# A minibinder for a cytochrome c domain

A phenylalanine on a target loop, its ring surrounded by binder side chains, was the landmark of this site. The target was a cytochrome c domain-containing protein from Pseudoxanthomonas winnipegensis, and the design an 83-residue helical minibinder. Every structure and binding verdict here came from computation, not experiment.

Target: MVSDRAGVRASAMAPPPSGGGVGAQTPSSSSRSARHRMPGVLAFLLLASPAVGASGQAADTVPFTAQQSAQGARVYAQHCAACHGQQLEGFSGPVLAGPAFYGRDMGVPLHATFQYMARDMPVGRPGSLRREDYAALMALILEKNGYPAGDVTLDYDTALHADAPLYFHRP

Starting binder: QSFEDLGLSQEEIAEFANAEVSEEGWDIVAETLGLSEEEVEEYKKKFKTYAELFRDLREYYSMEKLFEAHLKLLQLAYEAKKQ

Here is the predicted structure of the unmutated complex.
Amino acid sequence: MVSDRAGVRASAMAPPPSGGGVGAQTPSSSSRSARHRMPGVLAFLLLASPAVGASGQAADTVPFTAQQSAQGARVYAQHCAACHGQQLEGFSGPVLAGPAFYGRDMGVPLHATFQYMARDMPVGRPGSLRREDYAALMALILEKNGYPAGDVTLDYDTALHADAPLYFHRP
Amino acid sequence: QSFEDLGLSQEEIAEFANAEVSEEGWDIVAETLGLSEEEVEEYKKKFKTYAELFRDLREYYSMEKLFEAHLKLLQLAYEAKKQ
């Protein structure tokens, strides 16, 4: 009687889920924005090369291959789809791709999602997959969120440190 | 224990998510998450399928509790299939 009221309501008031992403490790620490100081620039009017501003953002491209994403789809079907949905749309677990996933302004660093996934997923057997399977799962997530595949494989160590934001690319 | 240990196919898991919540399913959800009868009746008014229900529940419950409930519900579905 007493525990039903207090215990259940405390559980029902658990923190809200992350907004369609993996984990609550959202980007509260944006290290890039504070570093965009105006460089002290001498403007020479005569030969202004196109100052393509140094963009510290090589970050929107992430290497992965279509074959790697296909491997990820097989791994996903076996280990992830039950909780995250057949189409990465979420169910008991959060959304991983699509219009309900993070938008560009809310994207977390890829490494944060990858580190959480590699450590804590699948929930019933955390950390139990092979390193290449975790990398393949990330490739699938990238592809389903509109990142272009290319000719370079995403390896595990690259994914652990990738600063690219992870978000859904609207067509 | 994991979902793979239950012997359900990907199709069966997908069908489960779109199935209507059974009375036994409501009992499992209520016991696992600690819902009162009043809370269950409110949820029944709003949600019909497991997918609809869990989309709301994941705003309030940890991934671990939802996994526990989900595993029990899939086990219920598997046992019913064997009959």
């Amino acid at each position: 009687m007493v525990s039903d009221r207090a215990g259940v309501r405390a559980s029902a008031m658990a923190p809200p889920p992350s907004g369609g992403g993996v984990g609550a490790q959202t980007p509260s620490s944006s290290s890039r924005s504070a570093r965009h100081r105006m460089p002290g620039v001498l403007a020479f009017l005569l030969l202004a090369s196109p100052a393509v501003g140094a963009s510290g953002q090589a970050a929107d491209t992430v290497p992965f291959t279509a074959q790697q994403s296909a491997q990820g789809a097989r791994v996903y079907a076996q280990h992830c789809a039950a909780c995250h949905g057949q189409q990465l749309e979420g169910f008991s677990g959060p959304v991983l791709a699509g219009p309900a996933f993070y938008g560009r302004d809310m994207g977390v660093p890829l490494h944060a999602t990858f580190q959480y996934m590699a450590r804590d997923m699948p929930v019933g057997r955390p950390g139990s997959l092979r390193r290449e399977d975790y990398a393949a799962l990330m490739a699938l997530i990238l592809e389903k969120n509109g990142y272009p595949a290319g000719d370079v494989t995403l390896d595990y160590d690259t994914a652990l440190h990738a600063d690219a934001p992870l978000y859904f690319h609207r067509p | 224990q994991s979902f793979e240990d239950l012997g359900l196919s990907q199709e069966e898991i997908a069908e489960f998510a779109n199935a209507e919540v059974s009375e036994e399913g409501w009992d499992i959800v209520a016991e696992t998450l600690g819902l009162s009868e009043e809370e269950v009746e409110e949820y029944k008014k709003k949600f019909k399928t497991y997918a609809e229900l869990f989309r709301d529940l994941r705003e309030y419950y940890s991934m671990e509790k939802l996994f526990e409930a989900h595993l029990k519900l899939l086990q219920l579905a598997y046992e019913a299939k064997k009959q």

That phenylalanine was the target's Phe91. Each candidate changed two binder residues and was compared with the parent, the best design up to that point.

## Around the Phe91 loop

In the presence of tyrosine 50 to valine and tyrosine 60 to valine, predicted binding appeared greatly diminished. Both sat in the binder's fourth helix. Tyr50 had rested against the target's Phe91, whereas Val50 met Ser92 in a different pose, and position 60 lost its faint contacts. Losing an aromatic neighbor for Phe91 may have mattered.

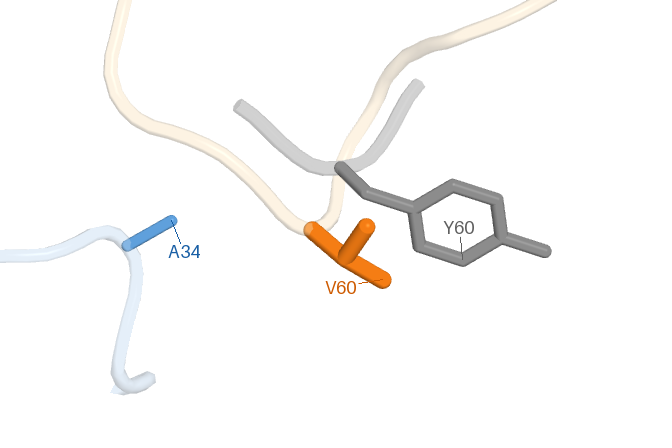
Tyrosine 60 to valine near target Ala34, with the old binder laid onto the new pose, the old side chain gray, the new one orange and target residues blue. Each close-up shows one of several predicted models, with close polar atoms joined by dashes; some don't hold up in repeat predictions, and the text doesn't count them.

The binder bearing glutamine 10 to leucine and histidine 70 to valine was predicted to stick far worse than the parent. It could not be placed reliably. Gln10 had only grazed the target's Ala77, but His70, in the fifth helix, had touched Phe91 and hydrogen-bonded to Ser92, a bond valine's side chain cannot make.

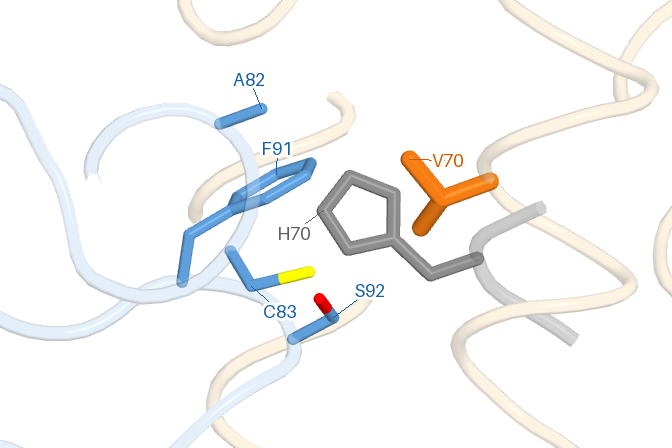
Histidine 70 to valine, with target Ala82, Cys83, Phe91 and Ser92.

Basically, arginine 55 to methionine with glutamate 59 to methionine pushed predicted binding sharply downward. These fourth-helix residues had hardly met the target, and the binder's Leu66 even gained contact with target Ser92. The contacts did not explain the drop.

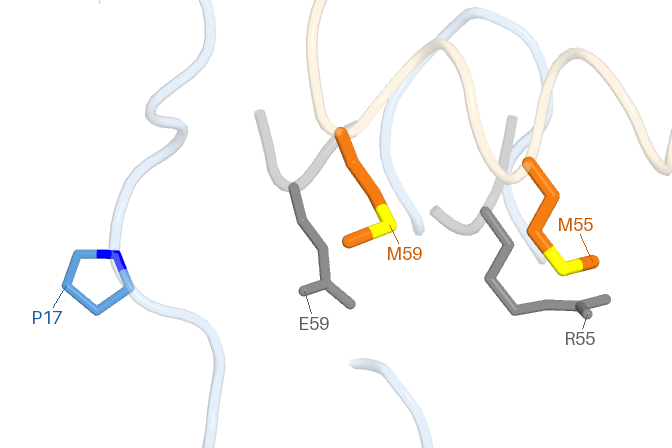
Glutamate 59 to methionine and arginine 55 to methionine, with target Pro17.

With tyrosine 50 to phenylalanine and arginine 58 to isoleucine, modelled binding appeared much weaker. No dependable pose emerged. The binder's Arg58 had lain against target Gly90 and hydrogen-bonded to the Phe91 backbone. Isoleucine offers no such donor, though Tyr50 lost its hydroxyl too.

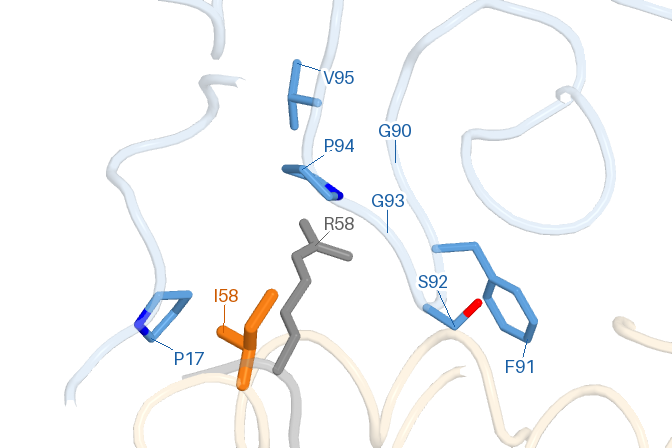
Arginine 58 to isoleucine, laid onto the parent's pose, beside target Gly90 through Val95.

The candidate bearing phenylalanine 16 to leucine and alanine 51 to glycine was expected to stick better than the parent. Leu16, in the first helix, still touched the target's Phe91, Gly51 only brushed it, and the binder's His70 gained contact with target Cys83. Smaller neighbors may have let the ring settle differently, but neither change was tested alone. This became the parent.

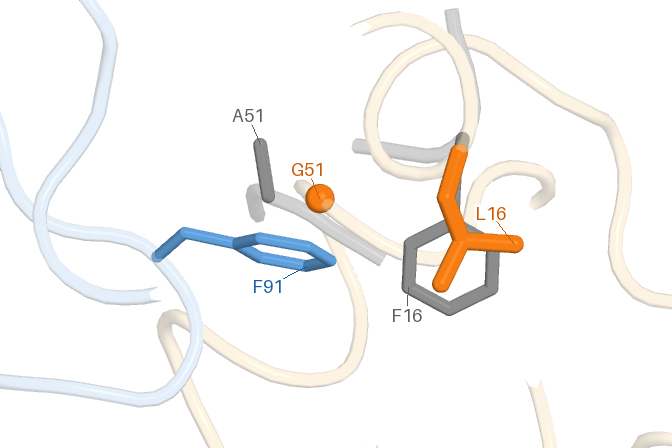
Phenylalanine 16 to leucine and alanine 51 to glycine, around target Phe91.

## The flanks near Val123 and Arg125

Tyrosine 50 to phenylalanine with phenylalanine 67 to tyrosine drove computed binding steeply down. The pose became uncertain. One change removed a hydroxyl near the target's Phe91; the other added one to a fifth-helix ring that had covered the target's nonpolar Val123 and Gly124. Either could have been responsible.

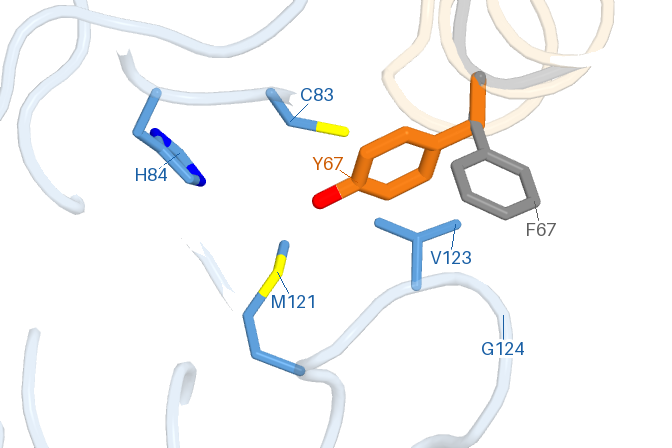
Phenylalanine 67 to tyrosine, laid onto the parent's pose, with target Cys83, Val123 and Gly124.

In the presence of glutamate 4 to asparagine and glutamate 64 to alanine, predicted binding fell heavily. Again the placement was unreliable. Glu4, in the binder's opening loop, had hydrogen-bonded to target His79, while Glu64 had skimmed Tyr116 and Val123. The shorter, neutral asparagine may have been unable to keep that bond.

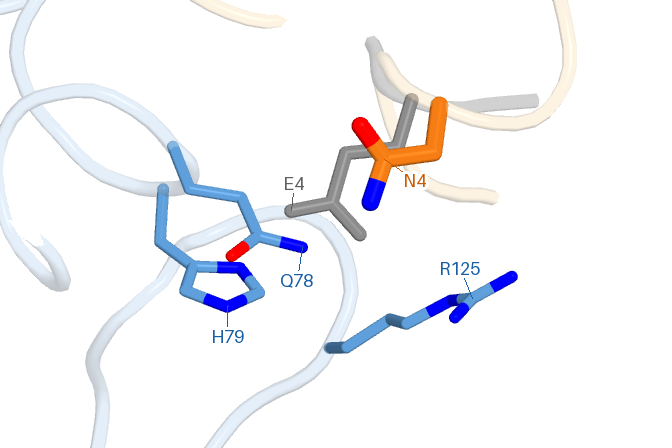
Glutamate 4 to asparagine, laid onto the parent's pose, with target Gln78, His79 and Arg125.

The binder bearing leucine 16 to phenylalanine and glycine 51 to isoleucine was predicted to stick about as well as the parent. Both larger side chains met the target's Phe91 in a shifted pose, and binder Gln10 gained a hydrogen bond to the backbone of target Ala77. Smallness was apparently no requirement here. The parent stayed.

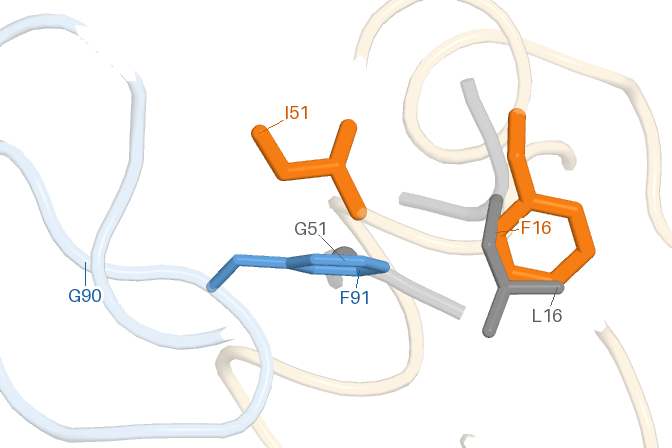
Leucine 16 to phenylalanine and glycine 51 to isoleucine, with target Gly90 and Phe91.

Basically, serine 2 to glycine with glutamate 39 to leucine sent expected binding far downward. The pose moved, and Gly2 lost serine's contact with the target's Arg125. Position 39, in the third helix, merely traded a glancing contact with target Arg5 for one with Val8. Glycine may have loosened the opening loop.

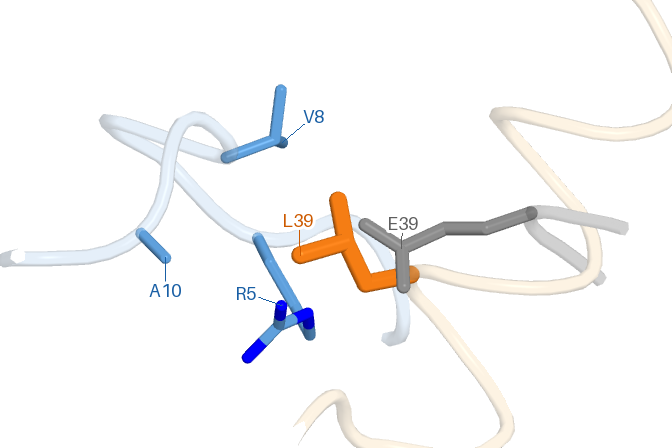
Glutamate 39 to leucine, with target Arg5, Val8 and Ala10.

With aspartate 5 to glutamate and leucine 57 to asparagine, modelled binding appeared severely diminished. Glu5 kept the charge but lost the salt bridge to target Arg125. As the pose shifted, binder Leu16 and Tyr50 left Phe91, and Arg58 stopped resting on Gly90. Position 57 had no steady target contact, so asparagine there may have unsettled the binder's own fold.

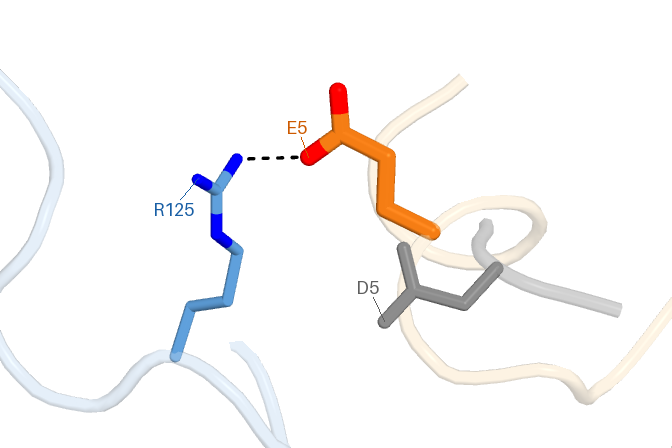
Aspartate 5 to glutamate, with target Arg125.

The candidate bearing alanine 17 to proline and leucine 35 to alanine was expected to hold roughly as well as the parent. Proline, small and nonpolar like alanine, kept the contact with target Phe91. Loop position 35 lost only a faint touch on target Arg5, and the shifted pose brought binder Phe67 against Cys83. Neither change was kept.

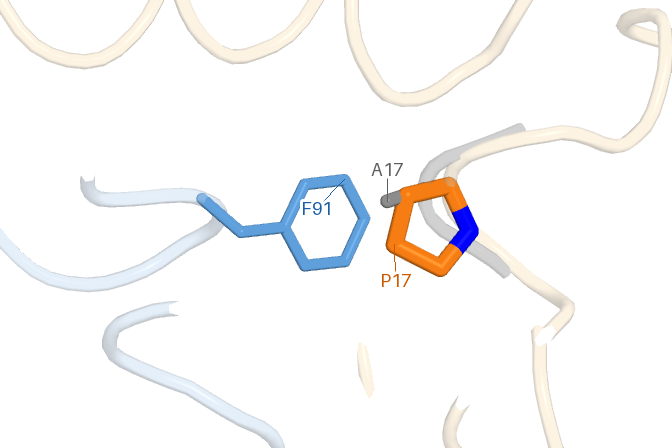
Alanine 17 to proline, with target Phe91.

Glutamate 4 to arginine with phenylalanine 67 to arginine pushed predicted binding a long way down. In the shifted pose, Arg4 had no bond to target His79 and sat near the like-charged Arg125. Arg67 still reached Val123 but lost Gly124. Repulsion and a charge on a nonpolar patch were both plausible costs.

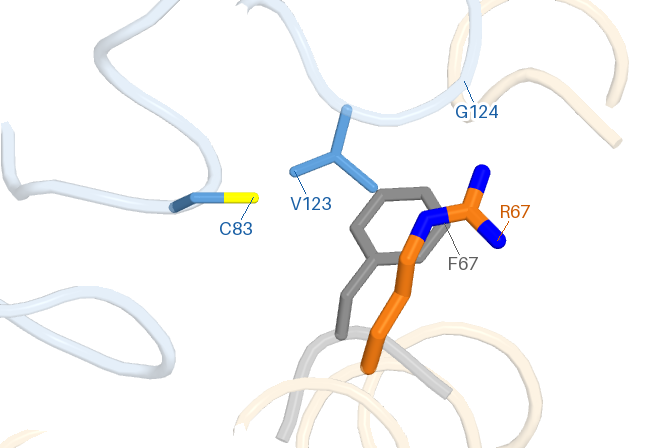
Phenylalanine 67 to arginine, with target Cys83, Val123 and Gly124.

## The surface around Cys83 and its borders

In the presence of alanine 14 to leucine and methionine 63 to phenylalanine, predicted binding appeared enhanced. Leu14, in the first helix, kept the target's Gln86 and added Ala81 and Ala82. Phe63, in the fifth, retained Pro94, Met121 and Val123 while reaching Cys83, His84, Ser92 and Gly93. Both larger hydrophobic groups seemed to fill available space, so credit could not be divided.

The pose shifted too: binder Ile13 left Ala82, Phe67 exchanged Gly124 for Cys83, and Gln10 bonded to the Ala77 backbone. This became the parent, with its Glu4 now salt-bridged to target Arg125.

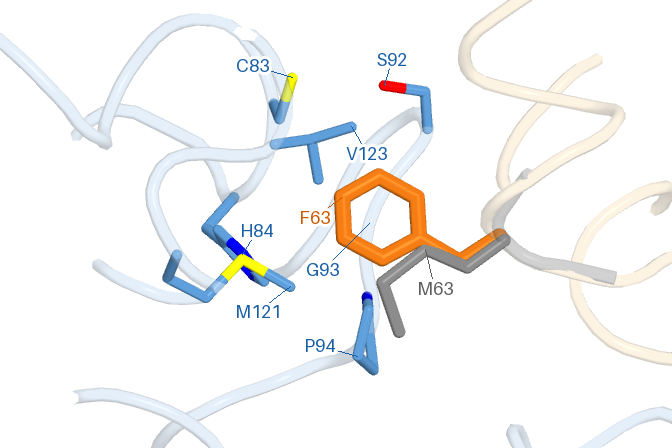
Methionine 63 to phenylalanine, with the old binder laid onto the new pose, among target Cys83, His84, Pro94, Met121 and Val123.

The binder bearing glutamate 4 to glutamine and phenylalanine 54 to tyrosine was predicted to stick much worse than the parent. Its position could not be established. Glutamine removed a charge paired with target Arg125, and tyrosine added a hydroxyl to a fourth-helix ring that had pressed against Phe91 and Ser92, perhaps crowding them.

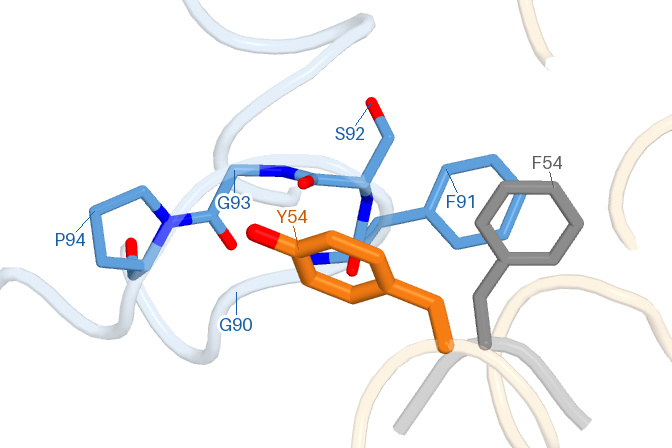
Phenylalanine 54 to tyrosine, laid onto the parent's pose, beside target Gly90 through Pro94.

Basically, glutamate 4 to tryptophan with phenylalanine 67 to isoleucine pushed computed binding strongly downward. Trp4 lay against target Gln78 in a shifted pose, and binder Ser2 and Asp5 also let go of Arg125. Ile67 kept Cys83 but lost Val123, while Phe63 lost Cys83. New hydrophobic contact apparently could not compensate.

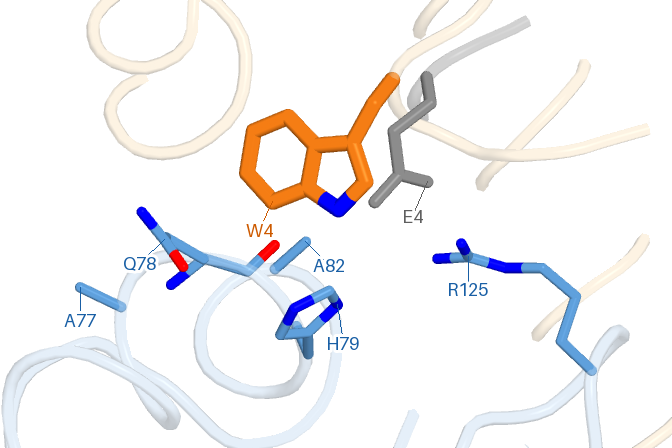
Glutamate 4 to tryptophan, with target Gln78, His79 and Arg125.

With glutamate 4 to aspartate and arginine 58 to lysine, predicted binding appeared much diminished. Asp4 preserved the salt bridge to target Arg125, but Lys58, though still against Gly90, lost arginine's hydrogen bonds to the Gly90 and Phe91 backbone. As the pose moved, binder Ser2 left Arg125 and Phe63 left Cys83 and His84. Keeping the charges was seemingly not enough.

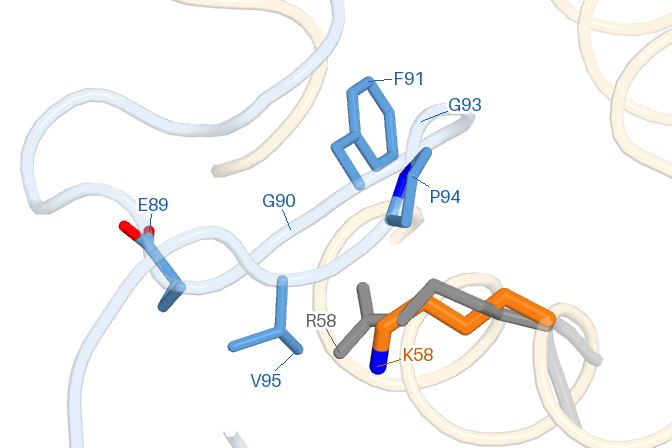
Arginine 58 to lysine, with the old binder laid onto the new pose, near target Glu89, Gly90 and Phe91.

The candidate bearing tyrosine 50 to isoleucine and phenylalanine 54 to tyrosine was expected to stick far worse than the parent. No trustworthy pose was found. Both original rings had contacted the target's Phe91, so removing one and enlarging the other may have spoiled that fit.

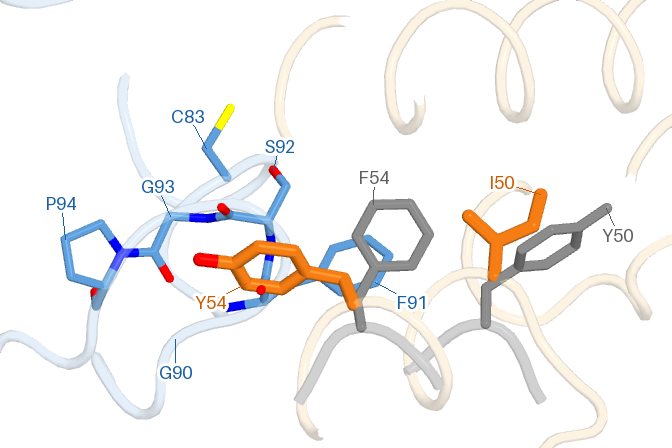
Phenylalanine 54 to tyrosine and tyrosine 50 to isoleucine, laid onto the parent's pose, with target Phe91 and Ser92.

## The whole interface

The best design carried phenylalanine 16 to leucine, alanine 51 to glycine, alanine 14 to leucine and methionine 63 to phenylalanine. It had a confidently modelled interface and was predicted to bind far better than the start.

Final binder: QSFEDLGLSQEEILELANAEVSEEGWDIVAETLGLSEEEVEEYKKKFKTYGELFRDLREYYSFEKLFEAHLKLLQLAYEAKKQ

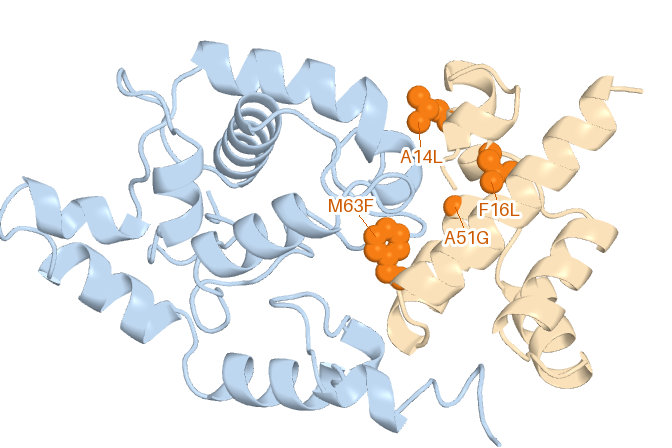
The final complex, target pale blue and binder pale orange, with side chains that differ from the start as orange spheres.

Because changes came in pairs, the lessons for single positions remained inferences. Around the target's Phe91, the predictions favored binder Tyr50 and Phe54, with latitude among nonpolar residues at 16, 17 and 51. They favored Arg58 bonding to that loop's backbone and His70 bonding to target Ser92. They rewarded hydrophobic bulk from Leu14 against target Ala81 and Ala82 together with Phe63 between Cys83 and Val123, alongside Phe67. Facing target Arg125, they preferred the binder's Ser2, Glu4 and Asp5.

The predictions argued against positive or neutral replacements at binder position 4, extra hydroxyls at 54 or 67, and replacing Tyr50. Even conservative swaps at 4, 5 and 58 appeared only in candidates predicted to bind far worse, suggesting that this target wanted the right shape and reach as well as the right charge.